Engineer: The target is human E3 SUMO-protein ligase RanBP2: GPGSHFEPVVQMPEKVELVTGEEDEKVLYSQRVKLFRFDAEVSQWKERGLGNLKILKNEVNGKLRMLMRREQVLKVCANHWITTTMNLKPLSGSDRAWMWLASDFSDGDAKLEQLAAKFKTPELAEEFKQKFEECQRLLLD

The starting antibody Fv, numbered sequentially along each chain, is: VH: QVQLVQSGAEVKKPGASVKVSCKASGYTFTSGYISWVRQAPGQGLEWMGVIWGDGDAEYAQKLQGRVTMTTDTSTSTAYMELRSLRSDDTAVYYCARNEGTAMDVWGQGTTVTVSS VL: DIQMTQSPSSLSASVGDRVTITCRASEDIDNDLSWYQQKPGKAPKLLIYAASKLQTGVPSRFSGSGSGTDFTLTISSLQPEDFATYYCQQDWIPKTFGQGTKLEIK

A model of the two together, with the target as the first chain:
Amino acid sequence: GPGSHFEPVVQMPEKVELVTGEEDEKVLYSQRVKLFRFDAEVSQWKERGLGNLKILKNEVNGKLRMLMRREQVLKVCANHWITTTMNLKPLSGSDRAWMWLASDFSDGDAKLEQLAAKFKTPELAEEFKQKFEECQRLLLD
Amino acid sequence: QVQLVQSGAEVKKPGASVKVSCKASGYTFTSGYISWVRQAPGQGLEWMGVIWGDGDAEYAQKLQGRVTMTTDTSTSTAYMELRSLRSDDTAVYYCARNEGTAMDVWGQGTTVTVSS
Amino acid sequence: DIQMTQSPSSLSASVGDRVTITCRASEDIDNDLSWYQQKPGKAPKLLIYAASKLQTGVPSRFSGSGSGTDFTLTISSLQPEDFATYYCQQDWIPKTFGQGTKLEIK
């Protein structure tokens, strides 16, 4: 019989630290939201994911971005810079949702998208707005 | 016309697996997502999970570990596989499209019977 | 998980009656609620989405109301084809359905 047969290593570490590109970023905000993306072809908001919407600050270059991953599988469903020209507008029919326009690269290449986030409560939505505007002020400084 | 057409009825023994297909037509398959819902005889509706248009799936906690949902975008088809079948998995299995905030289009249902 | 409680579990009514069915969520779900009709041997059919919006093709005798935790489906003048089972469903993942309300001919 063959003399070079190897058994699999049974005790390999199961947990490996993921390199996500977030390692040099500080989390300034994180909240579970329902994320929507507007589909202009059918003029409908379509649900894109559920998970924590984060505002991240890159400590090296000072840039701020919004990042969201679907909570079970961690695939990116929102990823774009925060700019001083972005504007949060209420999403019609809800007291706890914001919409905005962004050049989003969650699908790879940057694409202009209309995004919206629905928060569990009006208070949580207001906290997001306050943090977002605070971040815009940081960019002006 | 948006339509979801499911595979035919199946009879399985306990411990086996079943894979149900759901072929979509009449819309851009990747623009929305598909929920899977089942209904045991004489019982209500039970949400099983969702398969997003990009192939990610999220499952009801009670079924984690036994269910896998996938897509084939070249054929606009969603699949749901349920493993380690038990008699209480006997049900009609539906796929349903979510394009807005609700399940607006449903497949015709696939009856899966699990019996010894 | 958000639990949805429907009432009544069944009711009997006559053609022409005004019928109301209620649904209560275990926590605030804003207006993220849908109503479905299911006839025996058939797939469910969407009637109402976003708590109060009528799905295309659904007769105007169906209406929905409510927000937060308490929701109502109303059929203003019951027709013979309306005898069915009705389900509410909240739209946050994991999605959950009410237990159903069976509407029968009196």
């Amino acid at each position: 019989g063959p003399g070079s047969h190897f058994e699999p290593v049974v005790q390999m570490p199961e947990k490996v630290e993921l390199v996500t590109g977030e390692e040099d970023e500080k989390v300034l905000y994180s909240q579970r939201v329902k994320l929507f993306r507007f589909d202009a072809e059918v003029s409908q908001w379509k649900e894109r994911g559920l998970g924590n919407l984060k505002i991240l600050k890159n400590e090296v270059n000072g840039k701020l971005r919004m990042l969201m991953r679907r909570e079970q599988v961690l695939k990116v469903c929102a990823n774009h810079w925060i700019t001083t020209t972005m504007n949060l507008k209420p999403l019609s029919g809800s007291d706890r949702a914001w919409m905005w326009l962004a050049s989003d690269f969650s699908d790879g290449d940057a694409k202009l998208e209309q995004l919206a986030a629905k928060f569990k409560t009006p208070e949580l939505a207001e906290e997001f707005k306050q943090k977002f505007e605070e971040c815009q002020r940081l960019l002006l400084d | 016309q948006v339509q979801l057409v499911q595979s035919g009825a199946e009879v399985k023994k306990p411990g086996a697996s079943v894979k149900v297909s759901c072929k979509a037509s009449g819309y851009t398959f990747t623009s929305g997502y598909i929920s899977w819902v089942r209904q045991a005889p004489g019982q209500g509706l039970e949400w099983m999970g969702v398969i997003w248009g990009d192939g990610d799936a999220e499952y009801a906690q009670k079924l984690q570990g036994r269910v896998t949902m996938t897509t084939d975008t070249s054929t606009s088809t969603a699949y749901m596989e349920l493993r380690s079948l038990r008699s209480d998995d006997t049900a009609v299995y539906y796929c349903a499209r979510n394009e807005g905030t609700a399940m607006d289009v449903w497949g015709q249902g696939t009856t899966v019977t699990v019996s010894s | 998980d958000i639990q949805m409680t429907q009432s009544p579990s069944s009711l009997s009514a006559s053609v022409g009656d005004r019928v109301t069915i209620t649904c209560r969520a275990s926590e605030d779900i804003d207006n993220d609620l849908s109503w479905y009709q299911q006839k025996p041997g058939k797939a469910p059919k969407l009637l109402i989405y976003a708590a109060s919006k009528l799905q295309t093709g659904v007769p105007s005798r169906f209406s929905g109301s409510g927000s937060g935790t308490d929701f109502t489906l109303t059929i203003s003048s019951l027709q013979p084809e309306d005898f069915a089972t009705y389900y509410c469903q909240q739209d946050w993942i994991p999605k959950t359905f009410g237990q159903g309300t069976k509407l029968e001919i009196k």

All structures and binding outcomes here are computed, not measured.

Consider VH G100T + VL D91R. VH Gly100 grazes target Trp45 and Glu47, while VL Asp91 forms a salt bridge and backbone hydrogen bond with target Lys34 and lies near Glu47. Does the pair raise, lower or preserve binding?

Analyst: It lowers predicted binding sharply. No reliable complex emerges, and this trial cannot separate the two mutations.

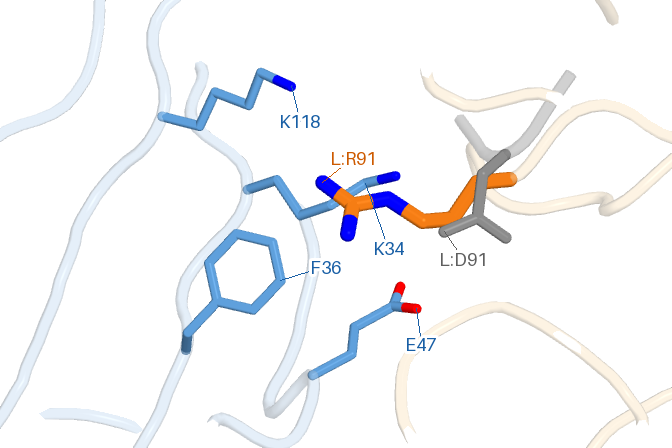
VL D91R near target Lys34, Phe36, Glu47 and Lys118, with the old side chain gray, the new one orange and target residues blue. These views use one predicted model apiece and draw its polar contacts as dashes; the text goes by what most predictions agree on, which may be fewer bonds.

Engineer: Does VH Y33D + G100T impair binding? VH Tyr33 packs against and hydrogen-bonds to target Glu47.

Analyst: No, predicted binding is about the same, and the parent sequence stays. VH Asp33 only brushes target Glu47, and VH Thr100 only brushes Trp45. The tyrosine's contacts appear dispensable.

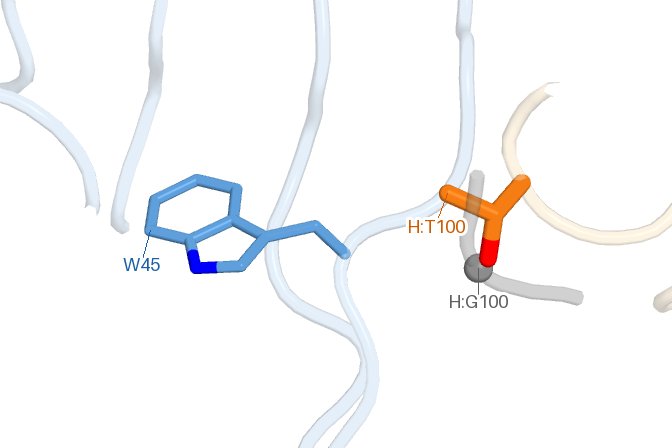
VH G100T beside target Trp45.

Engineer: Estimate whether VL E27W + W92Y improves, impairs or maintains binding. VL Glu27 pairs with target Lys120, and VL Trp92 lies against target Lys34, Leu50, Lys118 and Lys120.

Analyst: It likely impairs it severely, with no dependable pose predicted. Losing the charge pair or shrinking the ring that covers those lysines could be responsible.

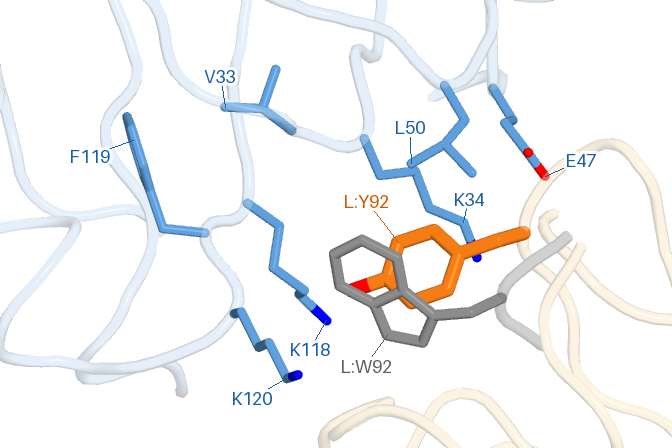
VL W92Y among target Lys34, Leu50, Lys118 and Lys120.

Engineer: Does VH S31V + D54N do anything to binding? VH Ser31 hydrogen-bonds to target Lys46, and VH Asp54 bridges to target Arg70 and touches Lys75.

Analyst: Yes, predicted binding weakens greatly, and the pose becomes uncertain. Valine lacks the hydroxyl and asparagine the charge, so either may cost a polar contact.

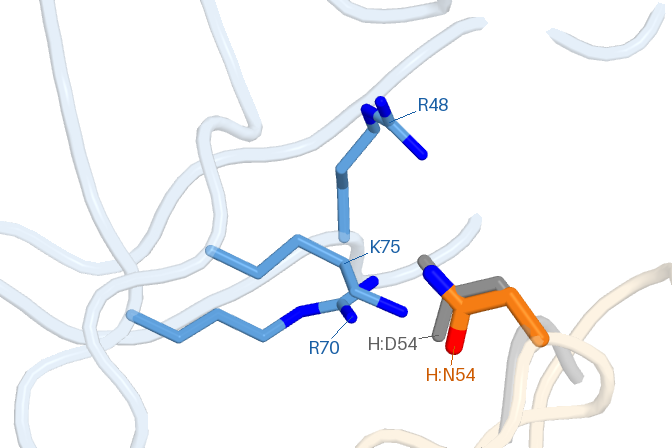
VH D54N overlaid on the parent's pose, near target Arg48, Arg70 and Lys75.

Engineer: Take VH W52D + G100S with VL W92F + I93S. VH Trp52 covers target Glu47, Arg48, Gly49 and Arg70. VL Ile93 touches target Leu50 and makes a backbone hydrogen bond to Arg32. Is binding raised, lowered or preserved?

Analyst: Lowered, in the prediction. VH Asp52 bridges to target Arg70 while VH Asp54 stops doing so. VL Phe92 loses target Leu50 and Lys118, and VL Ser93 loses the Arg32 bond. New charge pairing probably cannot replace broad aromatic packing.

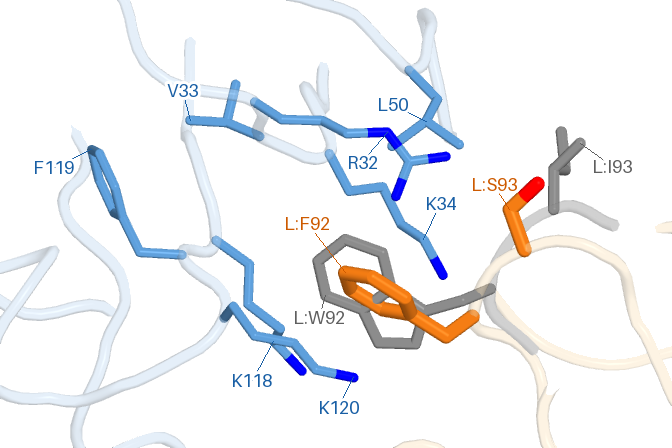
VL W92F + I93S near target Arg32, Lys34, Leu50, Lys118 and Lys120.

Engineer: Does VH S31K + G100T with VL I93L + K95Y impair binding? VL Lys95 forms a salt bridge with target Glu47.

Analyst: No, predicted binding improves, and this becomes the parent sequence. VH Lys31 keeps the backbone bond to target Lys46 and reaches Asp39. VL Leu93 preserves the isoleucine's contacts, while VL Tyr95 only skims target Glu47. The new salt bridge to Asp39 may help, though no mutation is isolated.

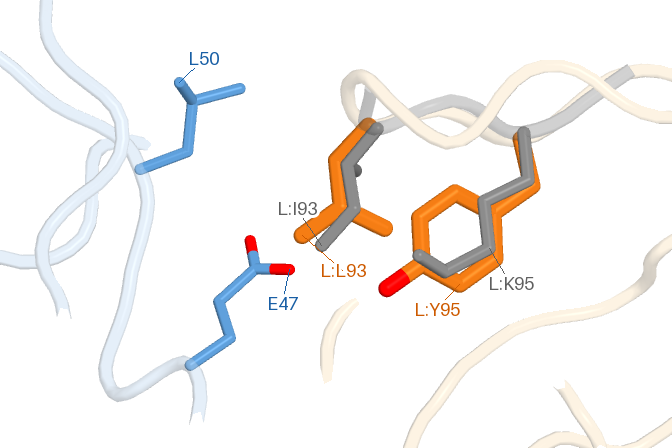
VL I93L + K95Y beside target Glu47 and Leu50.

Engineer: What is your estimate for VH K31T + W52S + D56V + E99G? VH Asp56 bridges to target Arg70 and touches Val73 and Lys75, and VH Glu99 rests against target Gln44.

Analyst: Binding is likely much impaired, with no credible pose. Removing the VH Lys31 charge and the Trp52 ring are plausible causes, but four simultaneous mutations obscure the answer.

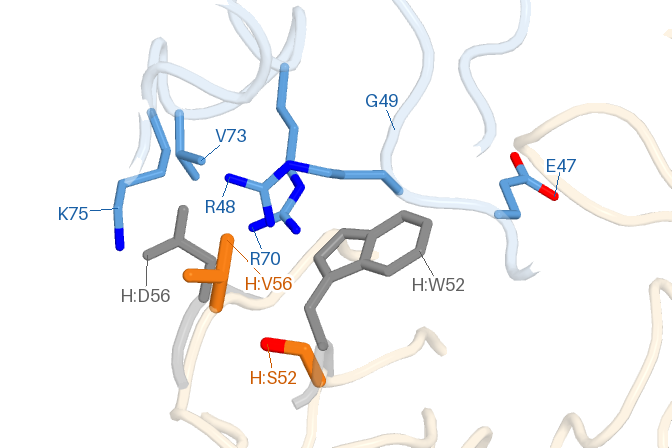
VH W52S + D56V overlaid on the parent's pose, near target Glu47, Arg48, Arg70 and Lys75.

Engineer: Does VL D32E + D91Y affect binding at all? VL Asp32 bridges to target Lys34 and Lys118, and VL Asp91 also pairs with Lys34.

Analyst: Yes, it weakens modelled binding. VL Glu32 keeps its bridges and adds packing on target Lys118, while VL Tyr91 retains only the backbone bond. The longer acid may fit less well, but the contacts don't settle it.

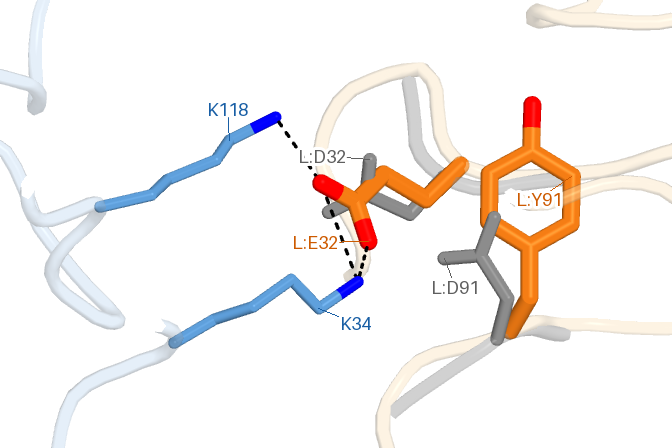
VL D32E + D91Y beside target Lys34 and Lys118.

Engineer: Consider VH W52S + VL L93S, at the residues covering target Glu47 to Gly49 and Leu50, respectively. Does binding rise, fall or hold?

Analyst: It is predicted to fall steeply, leaving no trustworthy pose. Serine is probably too small to supply the packing at one or both sites.

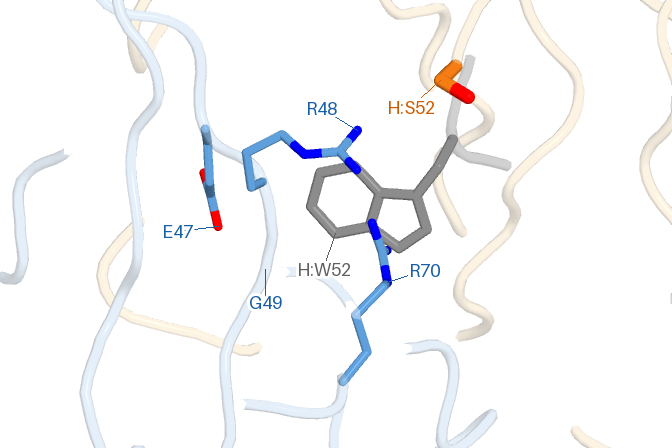
VH W52S near target Glu47, Arg48, Gly49 and Arg70.

Engineer: Is VH G32S + Y33D harmful? VH Gly32 has no lasting target contact, and VH Tyr33 still bonds to target Glu47.

Analyst: No, computed binding improves, and both mutations join the parent sequence. VH Ser32 just grazes target Lys46, and VH Asp33 grazes Glu47, which doesn't explain the gain. Serine might steady the loop.

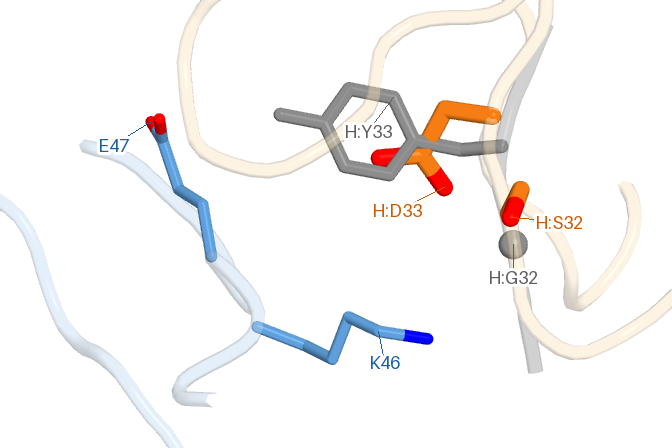
VH G32S + Y33D beside target Lys46 and Glu47.

Engineer: Would VL E27K + D32E improve, impair or maintain binding? The old residues pair with target Lys120 and with Lys34 and Lys118, respectively.

Analyst: It likely impairs it. VL Lys27 loses touch with the target, plausibly repelled by Lys120. VL Glu32 again keeps its bridges, but VL Asp91 loses its own to target Lys34, so the longer acid may disturb its neighbors.

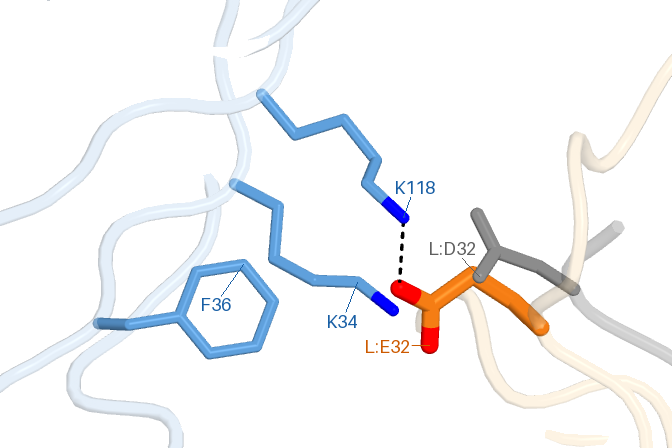
VL D32E near target Lys34, Phe36 and Lys118.

Engineer: Does VH K31S + VL W92Y make any difference? VH Lys31 now bridges to target Asp39 and Glu41, and VL Trp92 still spans Leu50 and the nearby target lysines.

Analyst: Yes, predicted binding is far weaker. VH Ser31 keeps only the backbone bond to target Lys46, and VL Tyr92 packs only against target Lys34. Both lost charge pairing and lost coverage may contribute.

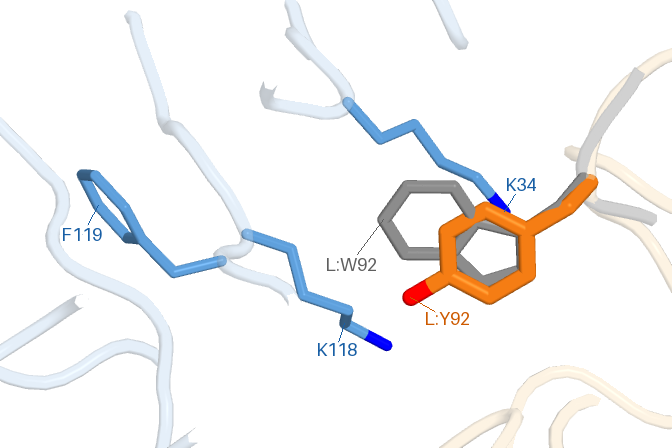
VL W92Y near target Lys34, Lys118 and Phe119, with the parent overlaid on the new pose.

Engineer: Consider VH D56Y + VL D91R, replacing acids that pair with target Arg70 and Lys34, respectively. Is binding raised, lowered or preserved?

Analyst: Raised, by prediction, giving a new parent sequence. VH Tyr56 packs against target Lys75, and VL Arg91 keeps the backbone bond to Lys34. Elsewhere, VH Asp33 gains a bridge to target Arg48, and VH Thr100 meets Phe36, which may offset the lost bridges. D91R also appeared in the first trial's large drop, so its effect seems to depend on the surrounding sequence.

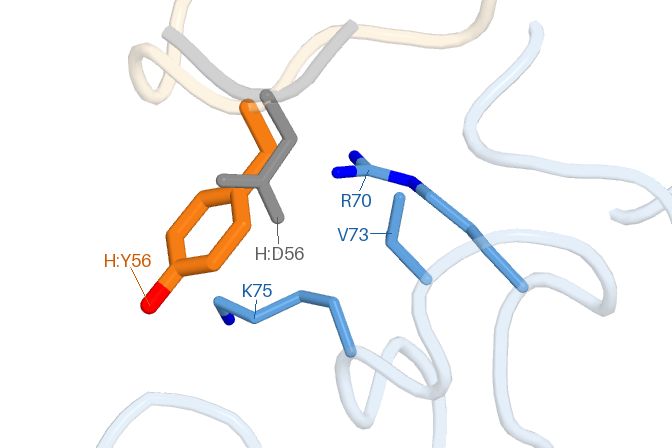
VH D56Y near target Arg70, Val73 and Lys75.

Engineer: Does VL D32G + Y95H impair binding? VL Asp32 still pairs with target Lys34 and Lys118, and VL Tyr95 now hydrogen-bonds to target Glu47.

Analyst: Yes, predicted binding is badly impaired, with no convincing pose. Glycine cannot pair with the lysines, a likely cost, though the shorter histidine could also matter.

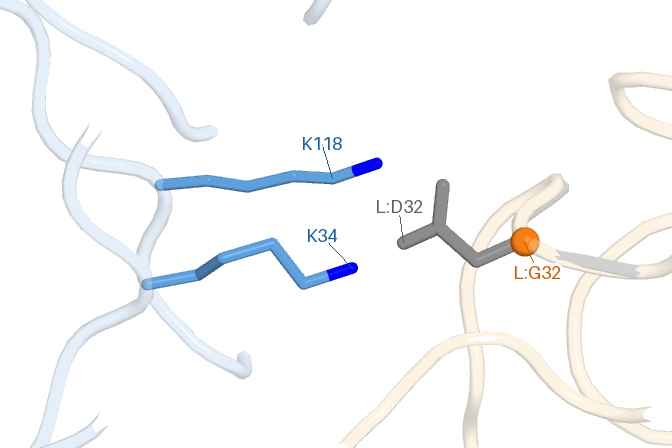
VL D32G overlaid on the parent's pose, beside target Lys34 and Lys118.

Engineer: Which design comes out best?

Analyst: The one carrying VH S31K + G32S + Y33D + D56Y + G100T and VL D91R + I93L + K95Y. It is predicted to bind far better than the start, with a confidently modelled interface.

Its sequence is: VH: QVQLVQSGAEVKKPGASVKVSCKASGYTFTKSDISWVRQAPGQGLEWMGVIWGDGYAEYAQKLQGRVTMTTDTSTSTAYMELRSLRSDDTAVYYCARNETTAMDVWGQGTTVTVSS VL: DIQMTQSPSSLSASVGDRVTITCRASEDIDNDLSWYQQKPGKAPKLLIYAASKLQTGVPSRFSGSGSGTDFTLTISSLQPEDFATYYCQQRWLPYTFGQGTKLEIK

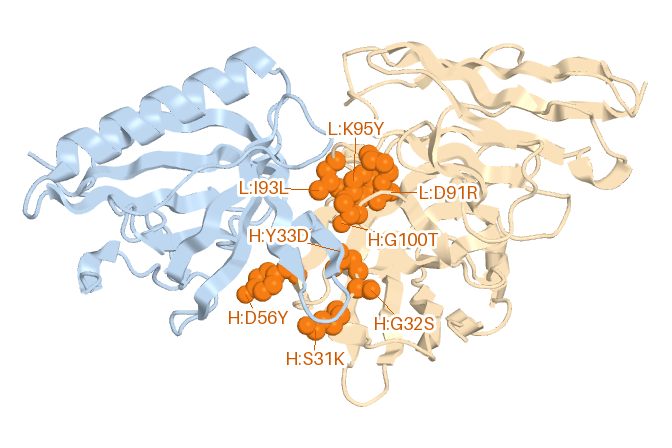
The final complex, with the target pale blue, the binder pale orange and the mutated side chains as orange spheres.

Engineer: What does this target want from a binder?

Analyst: The predictions favor acids facing its basic residues: VL Glu27, Asp28, Asp30 and Asp32 for target Lys120, Arg96, Lys118 and Lys34, and VH Asp33 and Asp54 for target Arg48 and Arg70. Target Asp39 and Glu41 suit a lysine at VH 31.

They also favor broad packing, with VH Trp52 over target Glu47 to Gly49, VL Trp92 across Leu50 and the lysines, and VL Leu93 against Leu50. VH 56 and VL 91 can give up their acids, at least together in this background.

The changes to avoid are shrinking either tryptophan, removing the charge at VL 27, VH 31 or VH 54, and replacing VL Asp32, even with glutamate. Each was tested only alongside other mutations, so these preferences remain inferences.